Interviewer: The target is a RusA family crossover junction endodeoxyribonuclease: MTRFEFIVDGPPISQQSRRRGKGKGLENWKKTVREEAEKYWSSEQKKASGWVMLQITYFYDSVEMDVDNIPKPIQDAINGLAYNDDSQVSDLLVRKRNLSGNFRIENMTPTLAEGFARGNEFLHIVVIDAPNQEVVT

The starting nanobody, numbered sequentially along its chain, is: EVKLVESGGGLVQPGGSLRLSCAASGFTDRPQFLGWYRQTPGKQRDLVADISDGGSPVYGDSVKGRFTISRDNTKNTVYLQMNSLKPEDTAVYYCAAIAIIGHLKVYWGQGTQVTVSS

Predicted structure:
Amino acid sequence: MTRFEFIVDGPPISQQSRRRGKGKGLENWKKTVREEAEKYWSSEQKKASGWVMLQITYFYDSVEMDVDNIPKPIQDAINGLAYNDDSQVSDLLVRKRNLSGNFRIENMTPTLAEGFARGNEFLHIVVIDAPNQEVVT
Amino acid sequence: EVKLVESGGGLVQPGGSLRLSCAASGFTDRPQFLGWYRQTPGKQRDLVADISDGGSPVYGDSVKGRFTISRDNTKNTVYLQMNSLKPEDTAVYYCAAIAIIGHLKVYWGQGTQVTVSS
């Protein structure tokens, strides 16, 4: 598949928000994620037919969230876009980086640069072909 | 005080060239990224080009092959060579510095108008 990459303004809404009676906020978050993803998806891009890796980086400022609460709403929101079914996701990388912390970007992309240039917390989401499935490193 | 000062904008015919410069001063540490963004009325600022302190450039898709970004770390100056200009390149071009050591800070210049018109 072609590398698929997009950004969406944060903060994300936790899957646990449904449990606390905030299901409307969660559904609006999923809608926002889907709408942003669709702006970056081209009809000329090839959907993945095989295994994919999903990478999610939350660049946070004021609203911190445990990393395990981030991916489910996003996977749900983009299901059927760059791949037909989220069962194709064999590898998932979720990380958070504090915008008030220290880090370096080693592989800047045009999309990621635009995310930083907005100056607020955001998520960077990447869908690529999965690593070699015959090796575990 | 951090300052970004752009120069080199102007009016040019389609197919022409311009060179933008941005002098960055007042930084205690070298910003990891210096770059150019552009904006048309009613739209967000879009990436044109960005270059790391190690010299690695990235380009927006619409300018690849036509624009070249370069950086002089001794002067903290970033340049944008714009060739084969098209009417759709008409915008205000902003210099940006992205510093992400200690915390994210994005600094912007005042902008310089580039107009590509017959």
């Amino acid at each position: 598949m072609t590398r698929f990459e997009f950004i969406v303004d944060g903060p994300p809404i936790s899957q646990q928000s449904r449990r606390r009676g905030k299901g409307k906020g969660l559904e609006n978050w999923k809608k926002t994620v889907r709408e942003e993803a669709e702006k970056y998806w081209s009809s000329e891009q090839k959907k993945a037919s095989g295994w994919v890796m999903l990478q999610i980086t939350y660049f946070y400022d004021s609203v911190e969230m445990d990393v395990d609460n981030i991916p489910k709403p996003i996977q749900d929101a983009i299901n059927g876009l760059a791949y037909n079914d989220d069962s194709q996701v064999s590898d998932l990388l979720v990380r958070k980086r504090n915008l008030s912390g220290n880090f370096r970007i080693e592989n800047m992309t045009p999309t990621l640069a635009e995310g930083f240039a907005r100056g607020n917390e955001f998520l960077h989401i990447v869908v690529i072909d999965a690593p070699n499935q015959e090796v575990v490193t | 005080e951090v300052k970004l000062v752009e120069s080199g904008g102007g009016l040019v015919q389609p197919g022409g060239s311009l060179r933008l410069s941005c002098a960055a001063s007042g930084f205690t540490d070298r910003p990891q990224f210096l770059g150019w963004y552009r904006q048309t009325p009613g739209k967000q600022r879009d990436l044109v080009a960005d270059i790391s302190d190690g010299g690695s450039p990235v380009y927006g898709d619409s300018v690849k092959g036509r624009f070249t970004i370069s950086r002089d770390n001794t002067k903290n100056t970033v340049y944008l060579q714009m060739n084969s200009l098209k009417p759709e390149d008409t915008a205000v071009y902003y210099c940006a510095a992205i510093a992400i050591i200690g915390h994210l800070k994005v600094y912007w210049g005042q902008g310089t108008q580039v107009t590509v018109s017959s």

Designer: All structures here are modeled, and the binding effects are estimates that no experiment has tested.

Interviewer: What does tryptophan in place of Gln32, in the binder's CDR1, do?

Designer: Predicted binding is much weaker. Glutamine rests against target Arg104 and hydrogen-bonds to the Ile105 backbone. Tryptophan may be unable to reproduce that bond, but the variant cannot be placed reliably.

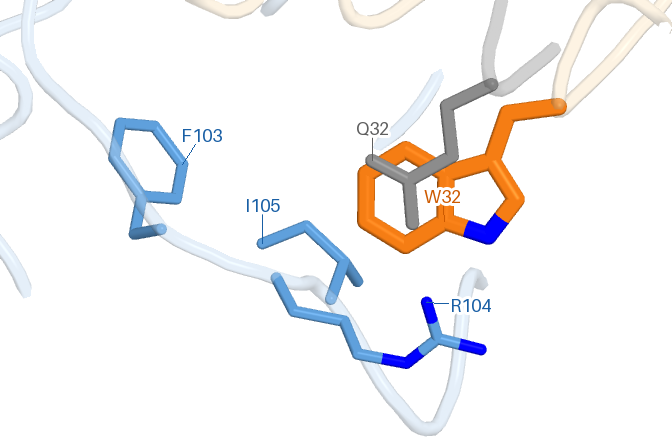
Tryptophan (orange) in place of Gln32 (gray), beside target Phe103, Arg104 and Ile105 (blue). The close-ups each come from a single predicted structure, whose polar contacts are dashed; the text goes by what most predictions agree on, which may be fewer bonds.

Interviewer: And serine in place of Gly102, in CDR3?

Designer: Predicted binding is essentially unchanged. Glycine's backbone hydrogen bond to target Asn102 gives way to a glancing contact, while neighboring gains and losses may balance. The baseline keeps glycine.

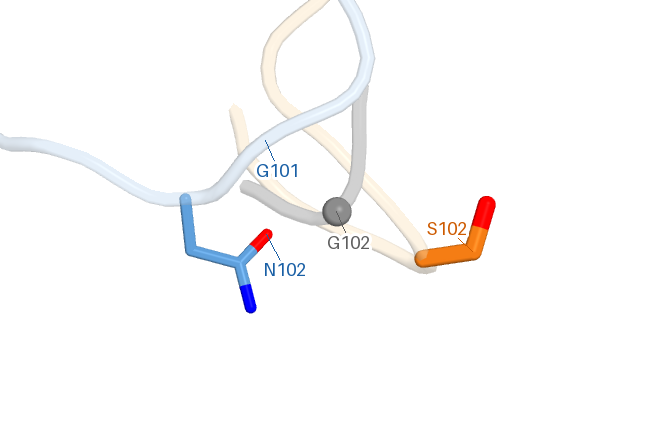
Serine in place of Gly102, near target Gly101 and Asn102.

Interviewer: What about lysine in place of Asp53, in CDR2?

Designer: That is expected to reduce affinity sharply. Aspartate forms a salt bridge with target Arg104, which lysine's positive charge would plausibly repel. No dependable complex emerges.

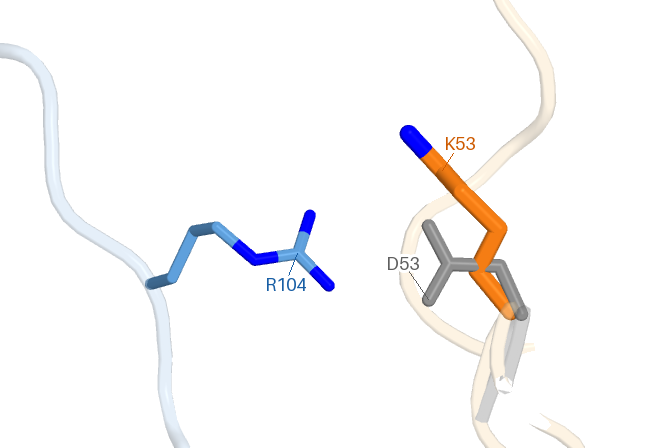
Lysine in place of Asp53, overlaid on the baseline pose near target Arg104.

Interviewer: And threonine in place of Asp53?

Designer: Predicted binding is again far weaker, with no trustworthy pose. Threonine cannot form the salt bridge, but whether the lost charge or its branched shape matters is unclear.

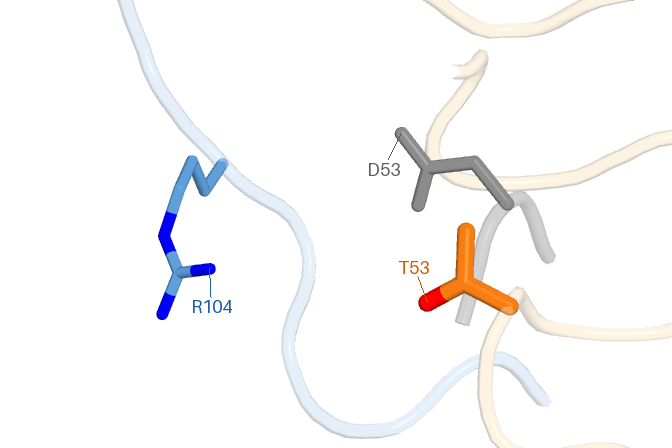
Threonine in place of Asp53, beside target Arg104.

Interviewer: How does glutamine in place of Val58, in CDR2, fare?

Designer: Predicted binding is greatly reduced. Valine sits against target Thr109 and Pro110, where a polar amide probably fits poorly. Glutamine's own contacts are uncertain.

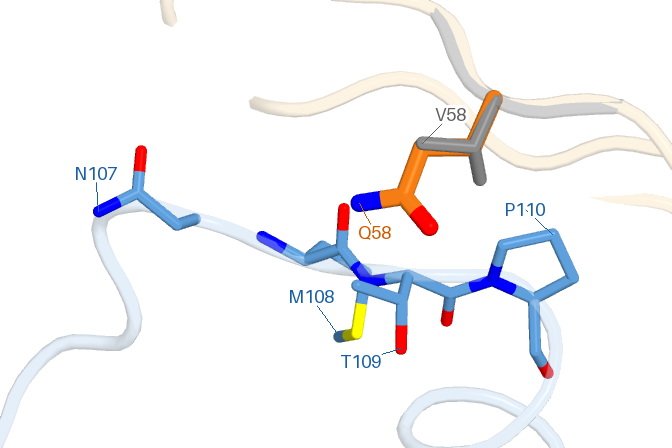
Glutamine in place of Val58, overlaid on the baseline pose near target Thr109 and Pro110.

Interviewer: What happens with leucine in place of Gln32?

Designer: It is expected to reduce affinity substantially. Leucine is close to glutamine in size, but its side chain cannot hydrogen-bond to target Ile105, which may explain why the binder finds no clear position.

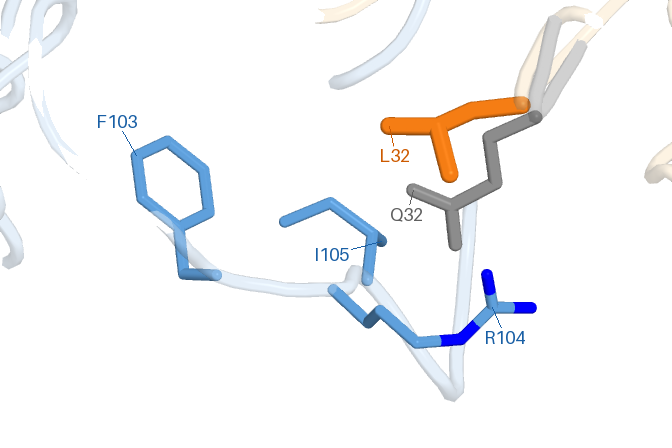
Leucine in place of Gln32, overlaid on the baseline pose near target Arg104 and Ile105.

Interviewer: What about tyrosine in place of Phe33 in CDR1, together with arginine in place of Ile100 in CDR3?

Designer: Predicted binding is much weaker. In the baseline, Phe33 lies against target Ile105 and Met108, and Ile100 against target Phe103. Both replacements add polarity at hydrophobic contacts, but the new pose is unreliable and neither can be blamed alone.

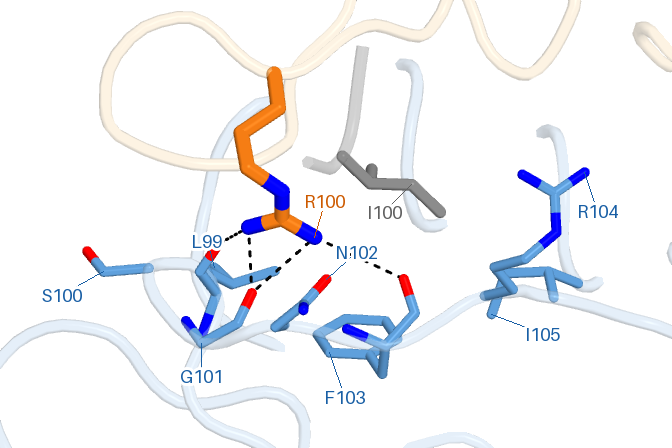
Arginine in place of Ile100, near target Asn102 and Phe103.

Interviewer: And valine in place of Phe33?

Designer: Predicted binding is sharply reduced, with no convincing complex. Valine is hydrophobic but probably too short to cover target Ile105 and Met108 as the ring does.

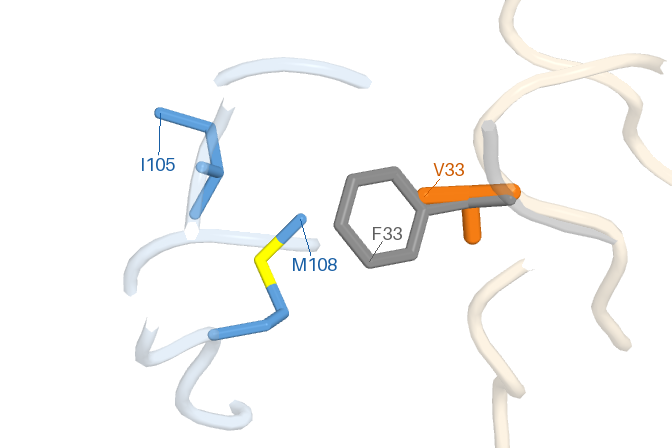
Valine in place of Phe33, overlaid on the baseline pose near target Ile105 and Met108.

Interviewer: How about isoleucine in place of Gln32?

Designer: This also gives far weaker predicted binding and an uncertain pose. Three hydrophobic replacements now fare alike, suggesting that glutamine's polar contact with the target backbone matters.

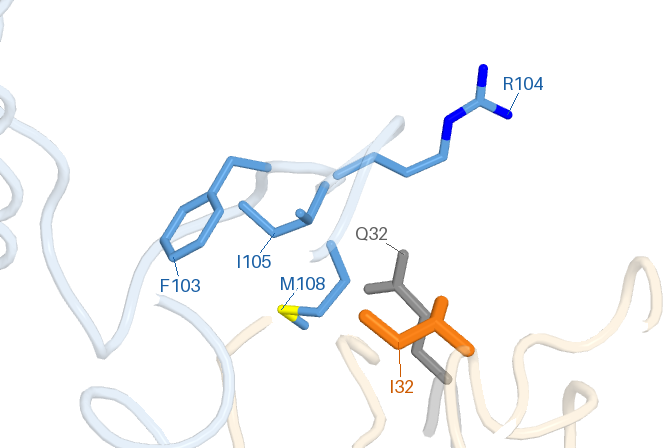
Isoleucine in place of Gln32, beside target Phe103, Arg104 and Ile105.

Interviewer: What does lysine in place of Asp50, in CDR2, do?

Designer: It is expected to reduce affinity greatly. Aspartate has no consistent target contact and the variant has no reliable placement, so contacts do not explain this.

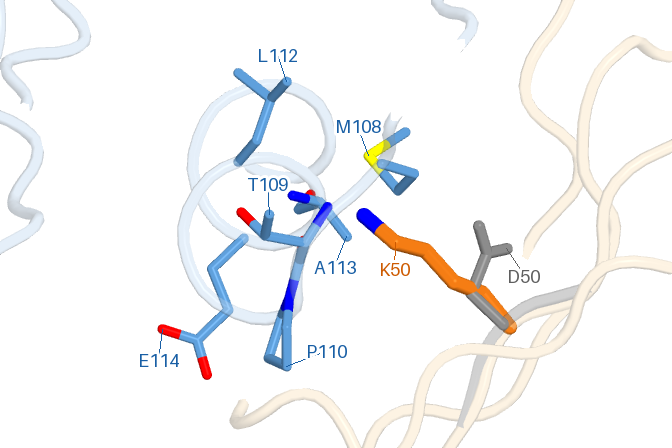
Lysine in place of Asp50, overlaid on the baseline pose near target Met108, Pro110 and Ala113.

Interviewer: And arginine in place of both Ile100 and Gly102?

Designer: Predicted binding is weaker. Binder position 100 trades packing against target Phe103 for contact and a hydrogen bond with Asn102. Binder position 102 loses its backbone bond and only grazes target Ser100, while binder Leu104 stops packing against target Leu99. The losses apparently outweigh the gains, and the starting design remains the baseline.

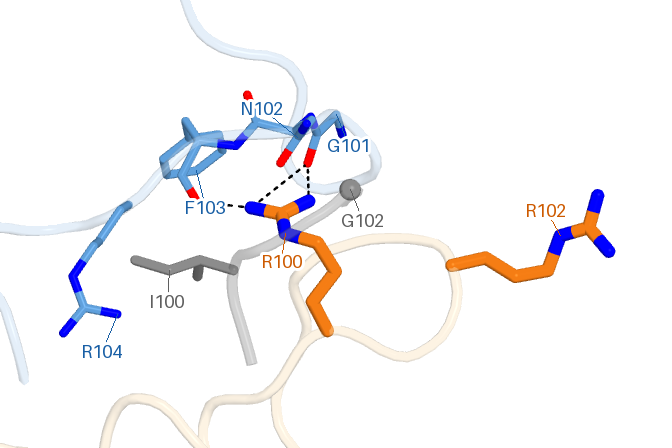
Arginine in place of Ile100 and Gly102, near target Asn102 and Phe103, with the baseline overlaid on the new pose.

Interviewer: What about isoleucine in place of Val58?

Designer: Predicted binding is stronger. Isoleucine keeps the contacts with target Thr109 and Pro110 and also reaches Met108. Given glutamine's result, extra reach seems useful when it is hydrophobic. This becomes the baseline.

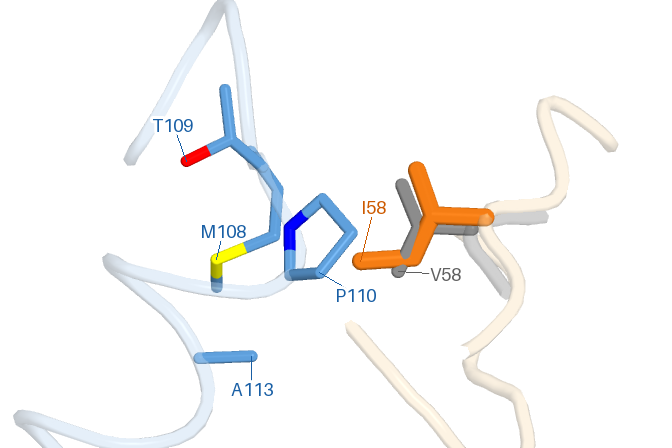
Isoleucine in place of Val58, beside target Met108, Thr109 and Pro110.

Interviewer: How does the trial pairing tyrosine in place of Phe33 with leucine in place of Ile98, in CDR3, turn out?

Designer: The pair is expected to enhance affinity, and both carry forward. Tyrosine preserves the ring's packing on target Ile105 and Met108 and adds a hydrogen bond to the Ile105 backbone. Leucine settles against target Phe116, which isoleucine only brushes in the baseline. Binder Gln32 also gains a bond to the target's Phe103 backbone. Either replacement, or both, could be responsible.

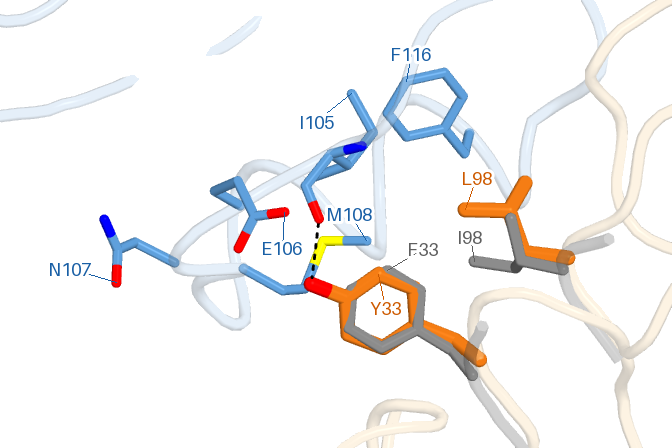
Tyrosine in place of Phe33 and leucine in place of Ile98, near target Ile105, Met108 and Phe116.

Interviewer: And arginine in place of His103, in CDR3?

Designer: Predicted binding is improved. Histidine touches target Asp61 and Leu99 and hydrogen-bonds to Ser100. Arginine gives up that bond but keeps Leu99, forms a salt bridge with Asp61 and bonds to the Gly119 backbone. Its length and positive charge appear to suit this acidic spot, and it joins the baseline.

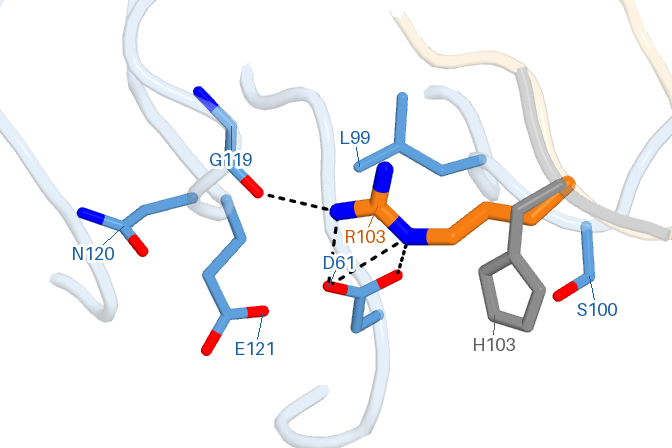
Arginine in place of His103, near target Asp61, Leu99 and Gly119.

Interviewer: What happens with valine in place of Tyr33?

Designer: Predicted binding is reduced, so tyrosine stays. Valine scarcely reaches target Ile105 and loses both the backbone bond and the Met108 contact. Binder Tyr37 also loses its bond to target Ala113. As before, position 33 seems to need a ring.

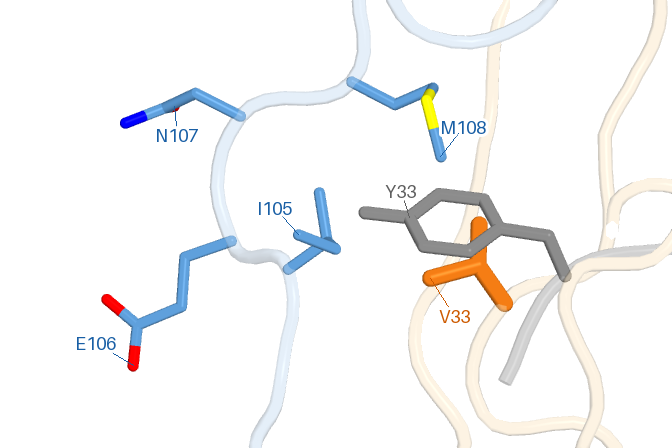
Valine in place of Tyr33, beside target Ile105 and Met108.

Interviewer: How about alanine in place of Asp53?

Designer: Predicted binding is about the same, although the salt bridge to target Arg104 disappears and alanine makes no lasting contact. The bridge therefore looks dispensable here. The earlier losses could reflect lysine and threonine themselves, or a less tolerant starting interface. Aspartate stays.

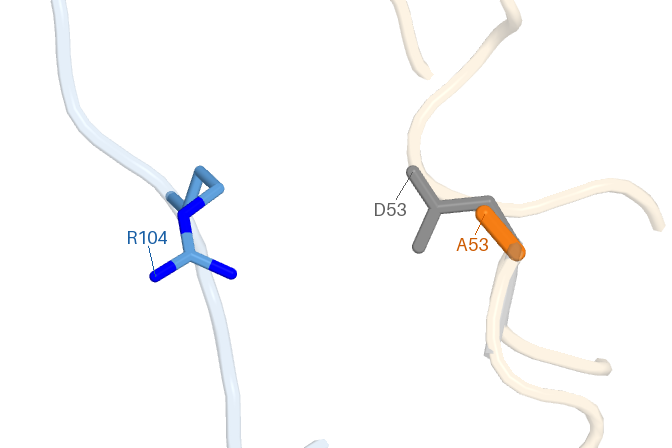
Alanine in place of Asp53, near target Arg104.

Interviewer: And threonine in place of Ile100?

Designer: That leaves predicted binding roughly unchanged, and it is not kept. In this baseline, isoleucine only skims target Gly101, Asn102 and Phe103, and threonine skims Gly101, so there is probably little to lose.

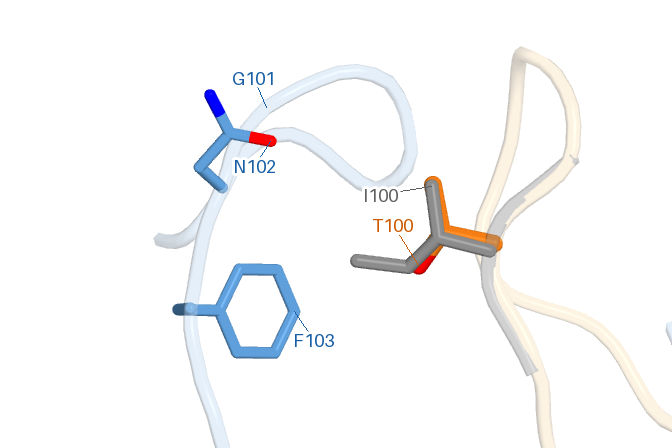
Threonine in place of Ile100, near target Gly101, Asn102 and Phe103.

Interviewer: Which design ranks best overall?

Designer: The one carrying Tyr33, Ile58, Leu98 and Arg103, with a confidently modeled interface and far stronger predicted binding than the start: EVKLVESGGGLVQPGGSLRLSCAASGFTDRPQYLGWYRQTPGKQRDLVADISDGGSPIYGDSVKGRFTISRDNTKNTVYLQMNSLKPEDTAVYYCAALAIIGRLKVYWGQGTQVTVSS

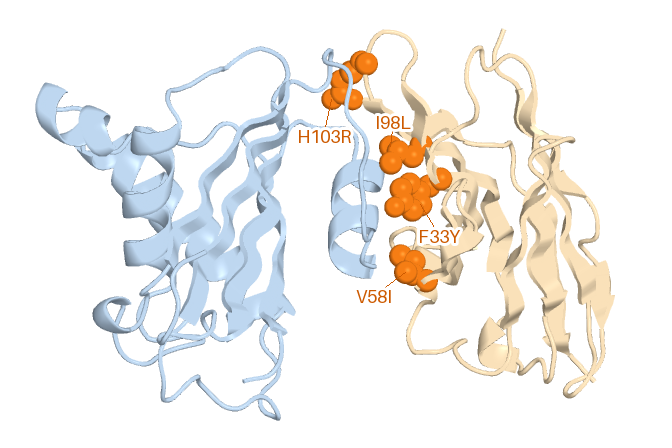
The final complex, with the target pale blue, the binder pale orange and side chains that differ from the start as orange spheres.

Interviewer: What does this target want from a binder?

Designer: The predictions favor hydrophobic packing combined with hydrogen bonds to the target's backbone. In CDR1, that means glutamine at 32, bonding to target Phe103 and Ile105, and an aromatic ring at 33, covering Ile105 and Met108. Position 58 prefers isoleucine against target Met108 through Pro110, and 103 prefers arginine facing target Asp61.

In the best model, binder Leu98, Leu104 and Val106 gather around target Phe116, while framework Tyr37, Leu47 and Trp108 meet the same helix, though no trial isolates their contributions.

The predictions argue against hydrophobic replacements at 32, valine at 33, glutamine at 58, lysine at 50, lysine or threonine at 53, and paired arginines at 100 and 102. Alanine at 53, threonine at 100 and serine at 102 appear tolerated in the baselines where they are tried, without an expected gain.